# Side-chain swaps in a minibinder against a NIPSNAP domain

The starting design was an 87-residue minibinder modelled against a NIPSNAP domain-containing protein from Pseudomonadota. All structures were computed, and so was every verdict on whether a swap strengthened, weakened or preserved binding; nothing was measured.

Target sequence, possibly one domain of the protein: MFYEMRTYTIQIGKMQTYLKHFEENGLPVISRYTTLVGWWYTEIGELNQVIHIWAYESLDERIKKRTALYQDPDWLEGFVPIAFPMLEKMESKLLMPAAFSPIK

Starting binder sequence: GKVRLEIFDLDKGELLDVVDGMTAKEAYNVMKKARENGWEVIVTDVLKSDKGQFILIALFIDKDGRRYEYDFIFNTFEDLVEVLHKH

Predicted structure:
């Protein structure tokens, strides 16, 4: 298993709107293709960020799953046009678990 | 707006080319013409830099199976959506 950690900076004042839109219109769609490990937003420190981690069996599986996601009209038309304007920054890192990690 | 394209050879991990000053229509035409020439063009991700530019990441695979990453860099959401919805 490898993991993808996505870190988005949300426009000031938009956090609750973003969380609601993702829960209602993003999560059901992306969950058709990908496996959510966890979803967090910052409480202290660098505010207005969401951090979410997804699991894939391989890099090829990530390509396949995300290809299908970016062809899904519920994603492209139902989620993206409202969600993406609320974002100031979108980052991604691909992670491998260390041998001592409880999630491998 | 203006679109910048950065092309990477995925096998070598090297930057191959930069094309700057494209319109969104010209960026879409890069994808369209590649498909017409028998290439696979696969949109896999969208990211956004701290400078506010959207980055559409596509895998291009030529007829020989060679793999390239095409990073399309947009200054506006409108230009991103124009390409993203048509790909």

The binder lay with its third strand, from I42 to K48, running across a target helix bearing R66, T67 and Y70 and on to the target strand at M90, where the two backbones paired. Its fourth strand added contacts through F54 and L59. Its second helix and final residue rested against a largely nonpolar patch that included target Y70, L76, V80, P81 and F84. Each variant was made from the best design so far, called the template.

## 1. H87L

The binder's last residue, H87, leaned on target Y70 and hydrogen-bonded to its backbone. Introducing H87L was predicted to lower binding sharply. The variant could not be placed reliably on the target. Leucine has no polar side-chain atoms, so the loss of a polar anchor at the chain end was a plausible cause.

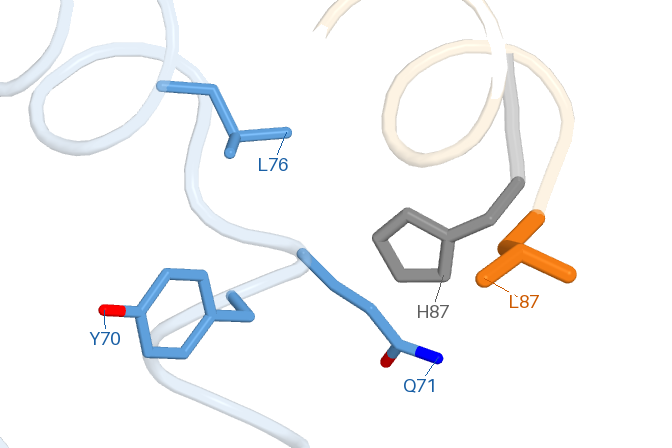
H87L near target Y70, Q71 and L76, with the old side chain in gray, the new one in orange and the target's residues in blue. Only one of the repeated predictions is pictured each time, with dashes for its possible hydrogen bonds; a bond that most other predictions lack is treated as absent in the text.

## 2. F77A

In the binder's second helix, F77 covered target V80, P81, F84 and P85. It seemed from the prediction that F77A left affinity lower. Alanine reached only P85. New contacts elsewhere, including a salt bridge from binder D50 to target K89, apparently could not make up for the nonpolar surface that the ring had buried.

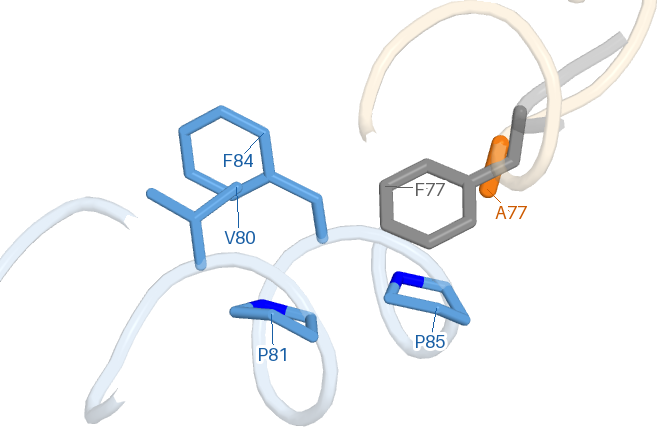
F77A beside target V80, P81, F84 and P85.

## 3. D45Y

Binder D45, midway along the third strand, formed salt bridges with target R6, R62 and R66, though it also lay near the like charge of target E4. With D45Y in place, predicted binding fell steeply. No dependable bound arrangement emerged. Tyrosine probably deprived the arginine cluster of a countercharge and crowded it as well.

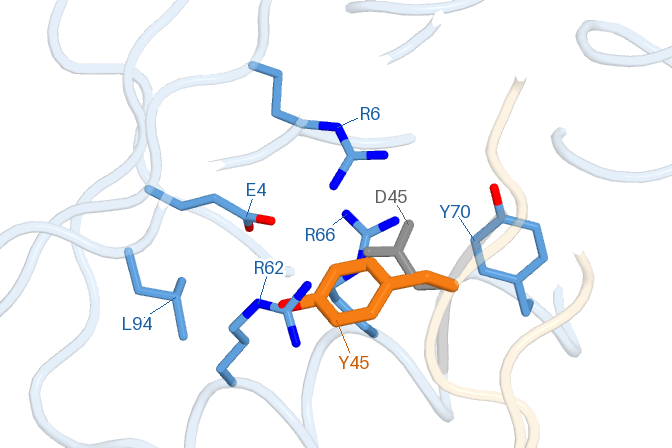
D45Y laid onto the template's pose, among target E4, R6, R62 and R66.

## 4. H87M

This swap put methionine in place of the terminal histidine that held target Y70. Computed binding under H87M was severely impaired. Methionine found no lasting partner, and binder L84 also lost touch with Y70. Since neither a branched nor a flexible nonpolar side chain had served, histidine's flat ring or its hydrogen bonding seemed to secure this end of the binder.

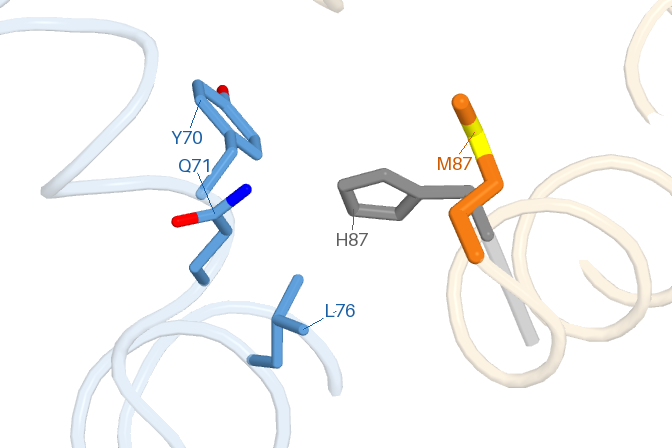
H87M with target Y70, Q71 and L76.

## 5. F77M

Methionine replaced the binder's aromatic ring over target V80, P81, F84 and P85. The binder bearing F77M was predicted to engage the target far less tightly than the template did. Yet methionine touched the same residues, and binder L80 gained a contact with target F84, so the contacts did not explain the drop. A rigid ring may have fitted the prolines and phenylalanine better than either methionine or alanine.

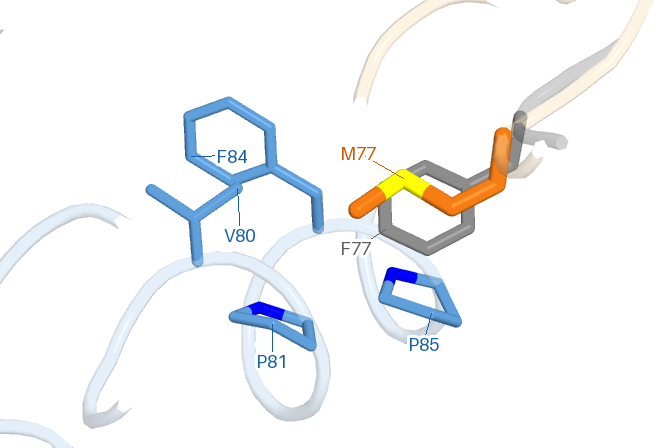
F77M against target V80, P81, F84 and P85.

## 6. L84I

Binder L84, late in the second helix, sat against target Y70 and L76. The modelled effect of L84I on binding was strongly negative. Isoleucine kept L76 but lost Y70. The two side chains are isomers, which pointed to shape: branching closer to the backbone probably shortened the reach toward the tyrosine and suited the helix less well.

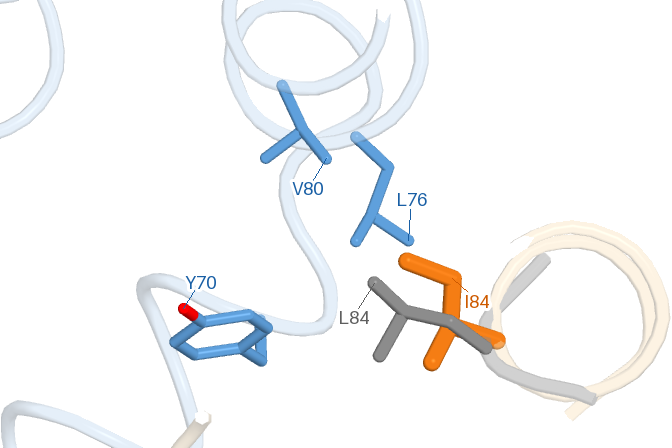
L84I near target Y70, L76 and V80.

## 7. V46Q

In the binder's third strand, V46 nestled against target Y70 and F84 while its backbone hydrogen-bonded to target R6. Introducing V46Q was expected to lower binding greatly. The model left the variant's position uncertain. A polar amide between aromatic rings would likely have given up its water without finding hydrogen-bond partners in return.

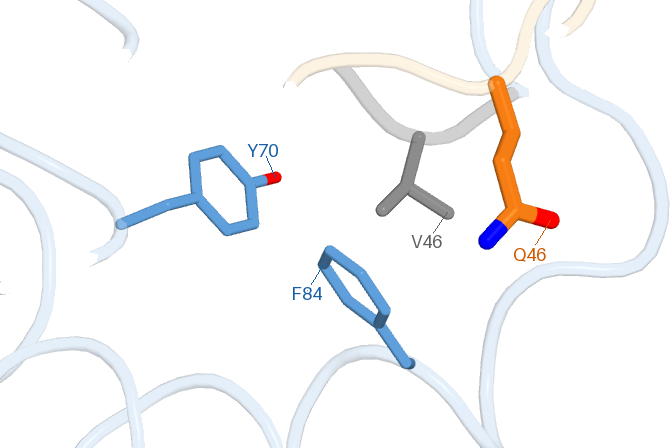
V46Q beside target Y70 and F84.

## 8. K48V

Binder K48 lay along target E88, K89 and M90, hydrogen-bonded to the backbone of target L87, and paired its own backbone with that of M90. K48V appeared to leave computed affinity much lower. The backbone pairing survived, but the bond to L87 and the contact with E88 disappeared. Valine suits strands, yet it seemingly lacked the length and polar tip needed here.

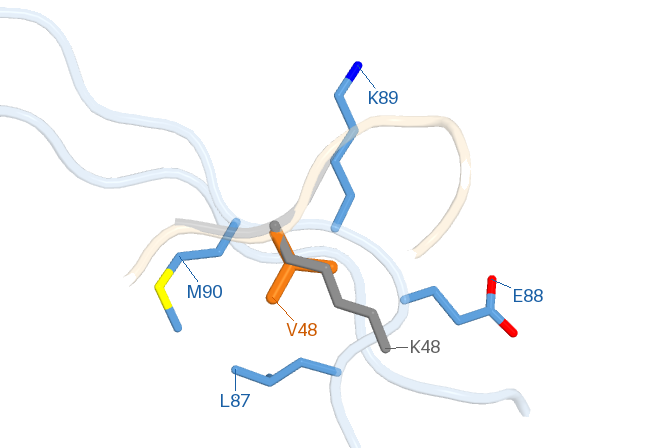
K48V alongside target L87, E88, K89 and M90.

## 9. K48R+S49N

Neighbours in the binder's third strand changed together: K48, which spanned target L87 to M90, and S49, which only grazed target E88 and K89. With K48R+S49N in place, predicted binding rose, and this variant became the template.

Arginine kept all of lysine's contacts, and asparagine remained peripheral. Nearby, binder L47 gained a contact with target M90, and binder D50 formed a salt bridge with target K89. The end of the strand may have seated better, although neither swap could be credited alone.

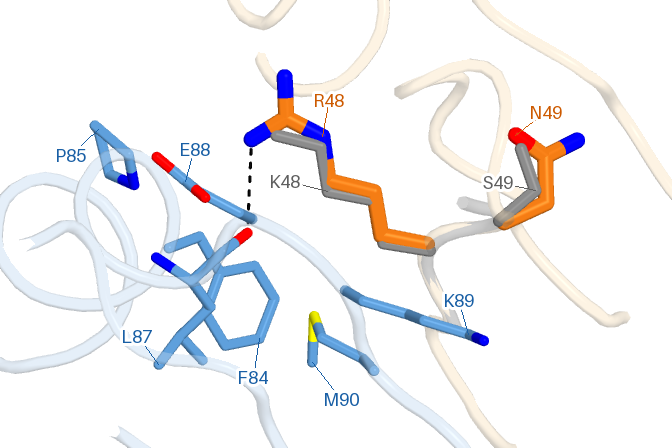
K48R+S49N with target L87, E88, K89 and M90.

## 10. V43A+D45Y

Binder V43 touched target Y70, and binder D45 paired with target R6, R62 and R66. Modelled binding under V43A+D45Y was badly impaired. The complex had no trustworthy geometry. D45Y alone had behaved similarly in the earlier template, so the missing carboxylate was probably cause enough, and the part played by V43A remained unknown.

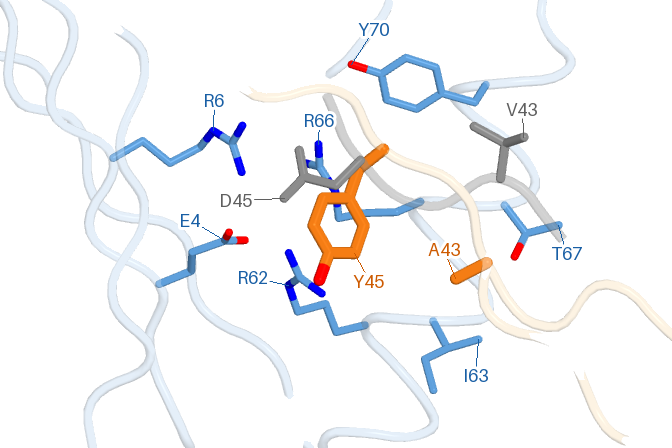
V43A+D45Y laid onto the template's pose, near target R6, R62, R66, T67 and Y70.

## 11. F54I

From the binder's fourth strand, F54 met target F84. The binder bearing F54I was predicted to hold the target much less tightly than the template did. Its placement was too doubtful for contacts to be read. Isoleucine is also hydrophobic, which suggested that the reach or flat face of the ring mattered in enclosing F84.

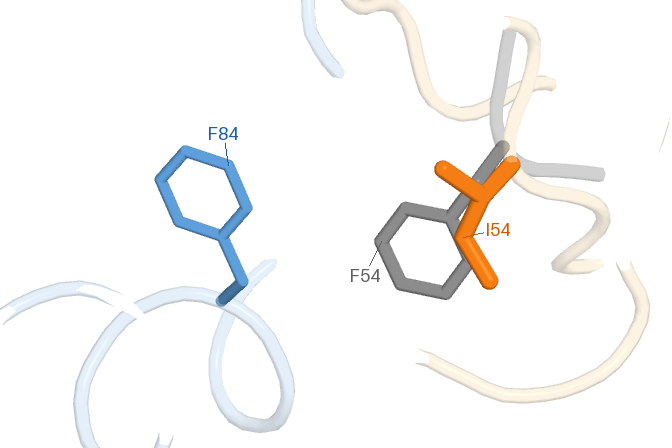
F54I next to target F84.

## 12. V81Y

Binder V81, in the second helix, had no consistent contact with the target. The computed effect of V81Y on binding was positive, and the swap joined K48R+S49N in the template.

Tyrosine lay against target L76, V80 and P81 and hydrogen-bonded to the backbone of L76, while binder H85 gave up its own contact and hydrogen bond with that residue. The larger side chain probably bridged a gap that valine could not, with a ring suited to the nonpolar patch and a hydroxyl suited to the backbone.

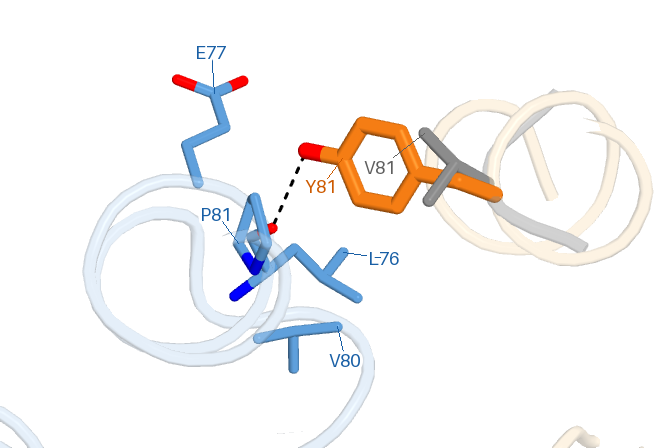
V81Y with target L76, E77, V80 and P81.

## 13. V46Y

Tyrosine replaced the binder's valine against target Y70 and F84. Introducing V46Y was predicted to lower binding substantially. The new residue kept those partners and the backbone bond to target R6, but the strand's other contacts shifted. Binder I42 lost target T67, binder V43 lost Y70, and the backbone of binder T44 switched from target R66 to R62. The ring may have wedged the strand out of place. Together with V46Q, this suggested a site for something both small and nonpolar.

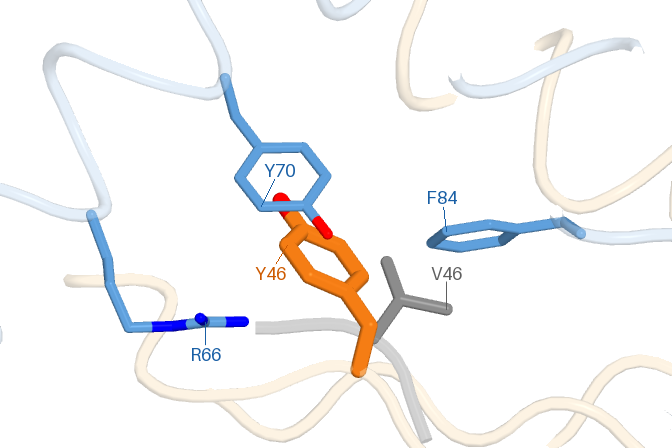
V46Y among target R66, Y70 and F84.

## 14. V43S

Binder V43 offered a nonpolar surface to target Y70 from the third strand. V43S seemed to leave predicted affinity far lower. Serine made a backbone hydrogen bond to target T67 but no longer touched Y70. Binder H87 also lost its bond to Y70, while binder L59 and L84 parted from target I63 and L76, respectively. Valine's packing had probably helped to align the surrounding interface.

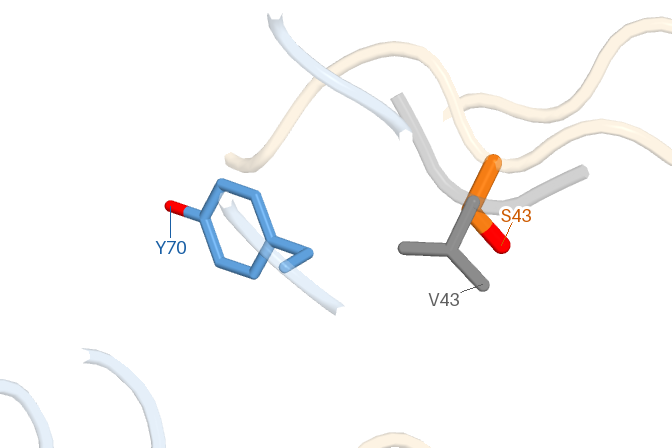
V43S beside target Y70.

## 15. D45F+F77L

This variant altered both the binder's aspartate at the target arginine cluster and its ring over target V80, P81, F84 and P85. With D45F+F77L in place, computed binding fell heavily. No convincing docked structure was obtained. Either swap could have been responsible, since both positions had been sensitive when changed singly.

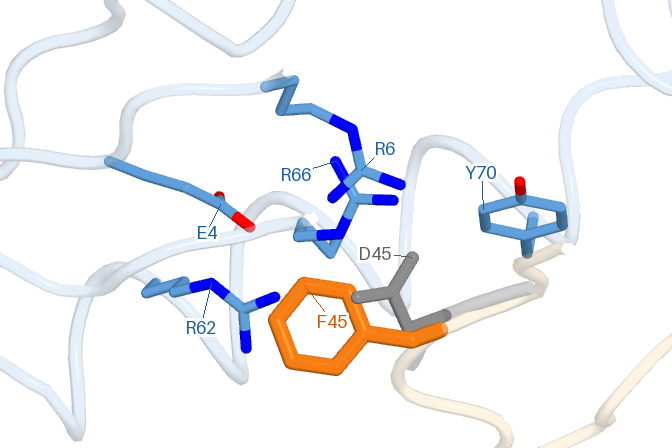
The D45F swap laid onto the template's pose, near target E4, R6, R62, R66 and Y70.

## 16. R48H

Binder R48 stretched along target E88, K89 and M90 and bonded to the backbone of target L87. Predicted binding under R48H was impaired. Histidine kept the packing and the backbone pairing with M90, but bonded to the backbone of E88 instead of L87, and binder F54 lost target F84. Like valine, histidine was probably too short to reach L87.

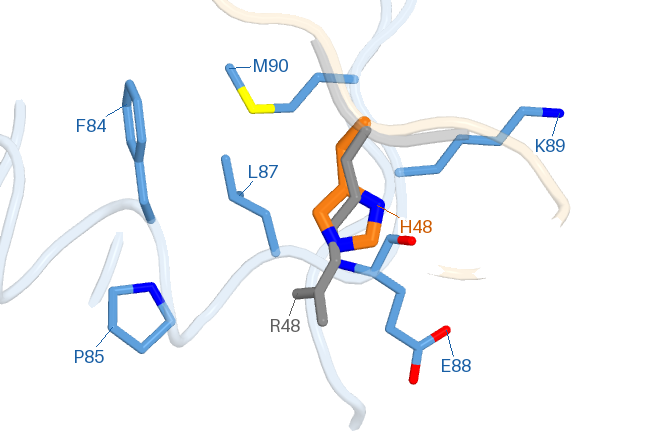
R48H with target F84, L87, E88, K89 and M90.

## 17. L47E+R48K

Binder L47, which touched target M90 and E91, became glutamate, while binder R48, bonded to target L87, returned to lysine. The binder bearing L47E+R48K was predicted to engage the target about as tightly as the template did, and the template was kept.

Glutamate merely brushed target R6, M90 and S92, and lysine reproduced arginine's contacts. Unless the swaps offset each other, leucine's packing contributed little and either long, basic side chain could serve at position 48.

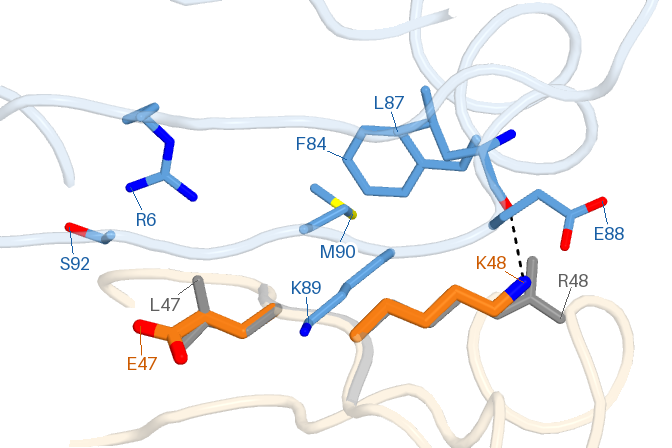
L47E+R48K near target R6, L87, E88, K89, M90 and S92.

## 18. I42L

Binder I42, early in the third strand, rested on target T67. The predicted effect of I42L on binding was positive, and the variant became the template. Leucine still touched T67, while binder T44 gained a contact with target I63 and binder R67, in the fifth strand, formed a salt bridge with target D60. Moving the side chain's branch point may have let the sheet settle closer to the target helix.

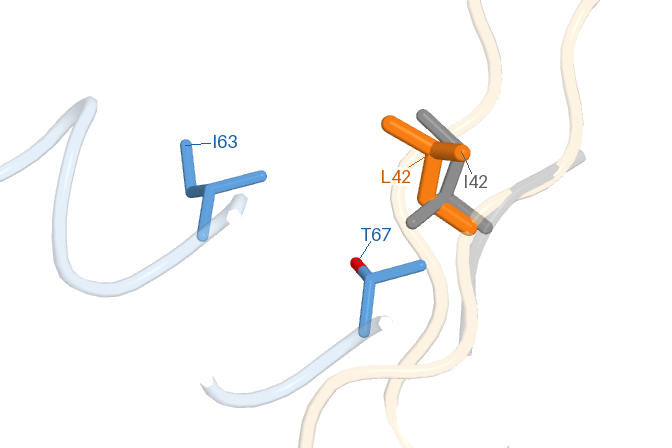
I42L beside target I63 and T67.

## What the target wanted from a binder

The best design of the series carried I42L+K48R+S49N+V81Y. Its predicted binding was far better than that of the start, and its interface was modelled with confidence.

Final binder sequence: GKVRLEIFDLDKGELLDVVDGMTAKEAYNVMKKARENGWEVLVTDVLRNDKGQFILIALFIDKDGRRYEYDFIFNTFEDLYEVLHKH

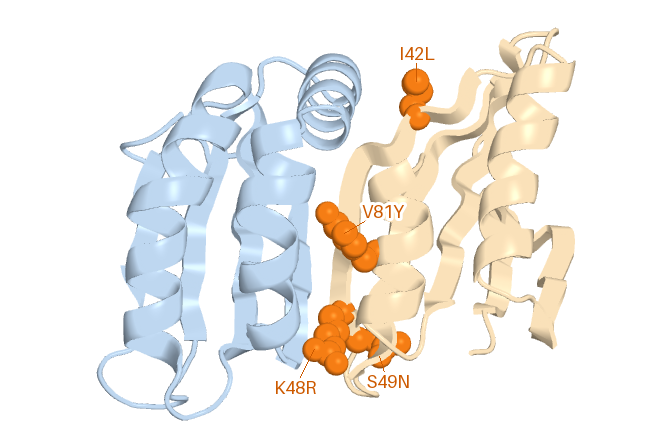
The whole final complex, with the target in pale blue, the binder in pale orange and the side chains that differ from the start as orange spheres.

Along the binder's third strand, the predictions favored aspartate at 45 facing target R6, R62 and R66, flanked by compact, nonpolar valines at 43 and 46 against target Y70. They preferred leucine to isoleucine at 42. At 48 they favored a long, basic side chain, arginine or lysine, able to reach the backbone of target L87. Position 47 appeared more tolerant, and the separate value of N49 was unresolved.

Over the target's nonpolar helical patch, the predictions favored aromatic rings on the binder: phenylalanine at 54 and 77, and tyrosine at 81. Leucine at 84 and histidine at 87 completed the packing around target Y70.

The swaps to avoid, by these predictions, were an aromatic ring in place of the charge at 45, polarity at 43 or 46, bulk at 46, a short side chain at 48, and loss of the ring at 54, 77 or 87. Hydrophobic character alone was a poor guide, since even exchanging leucine for its isomer at 84 carried a large computed cost.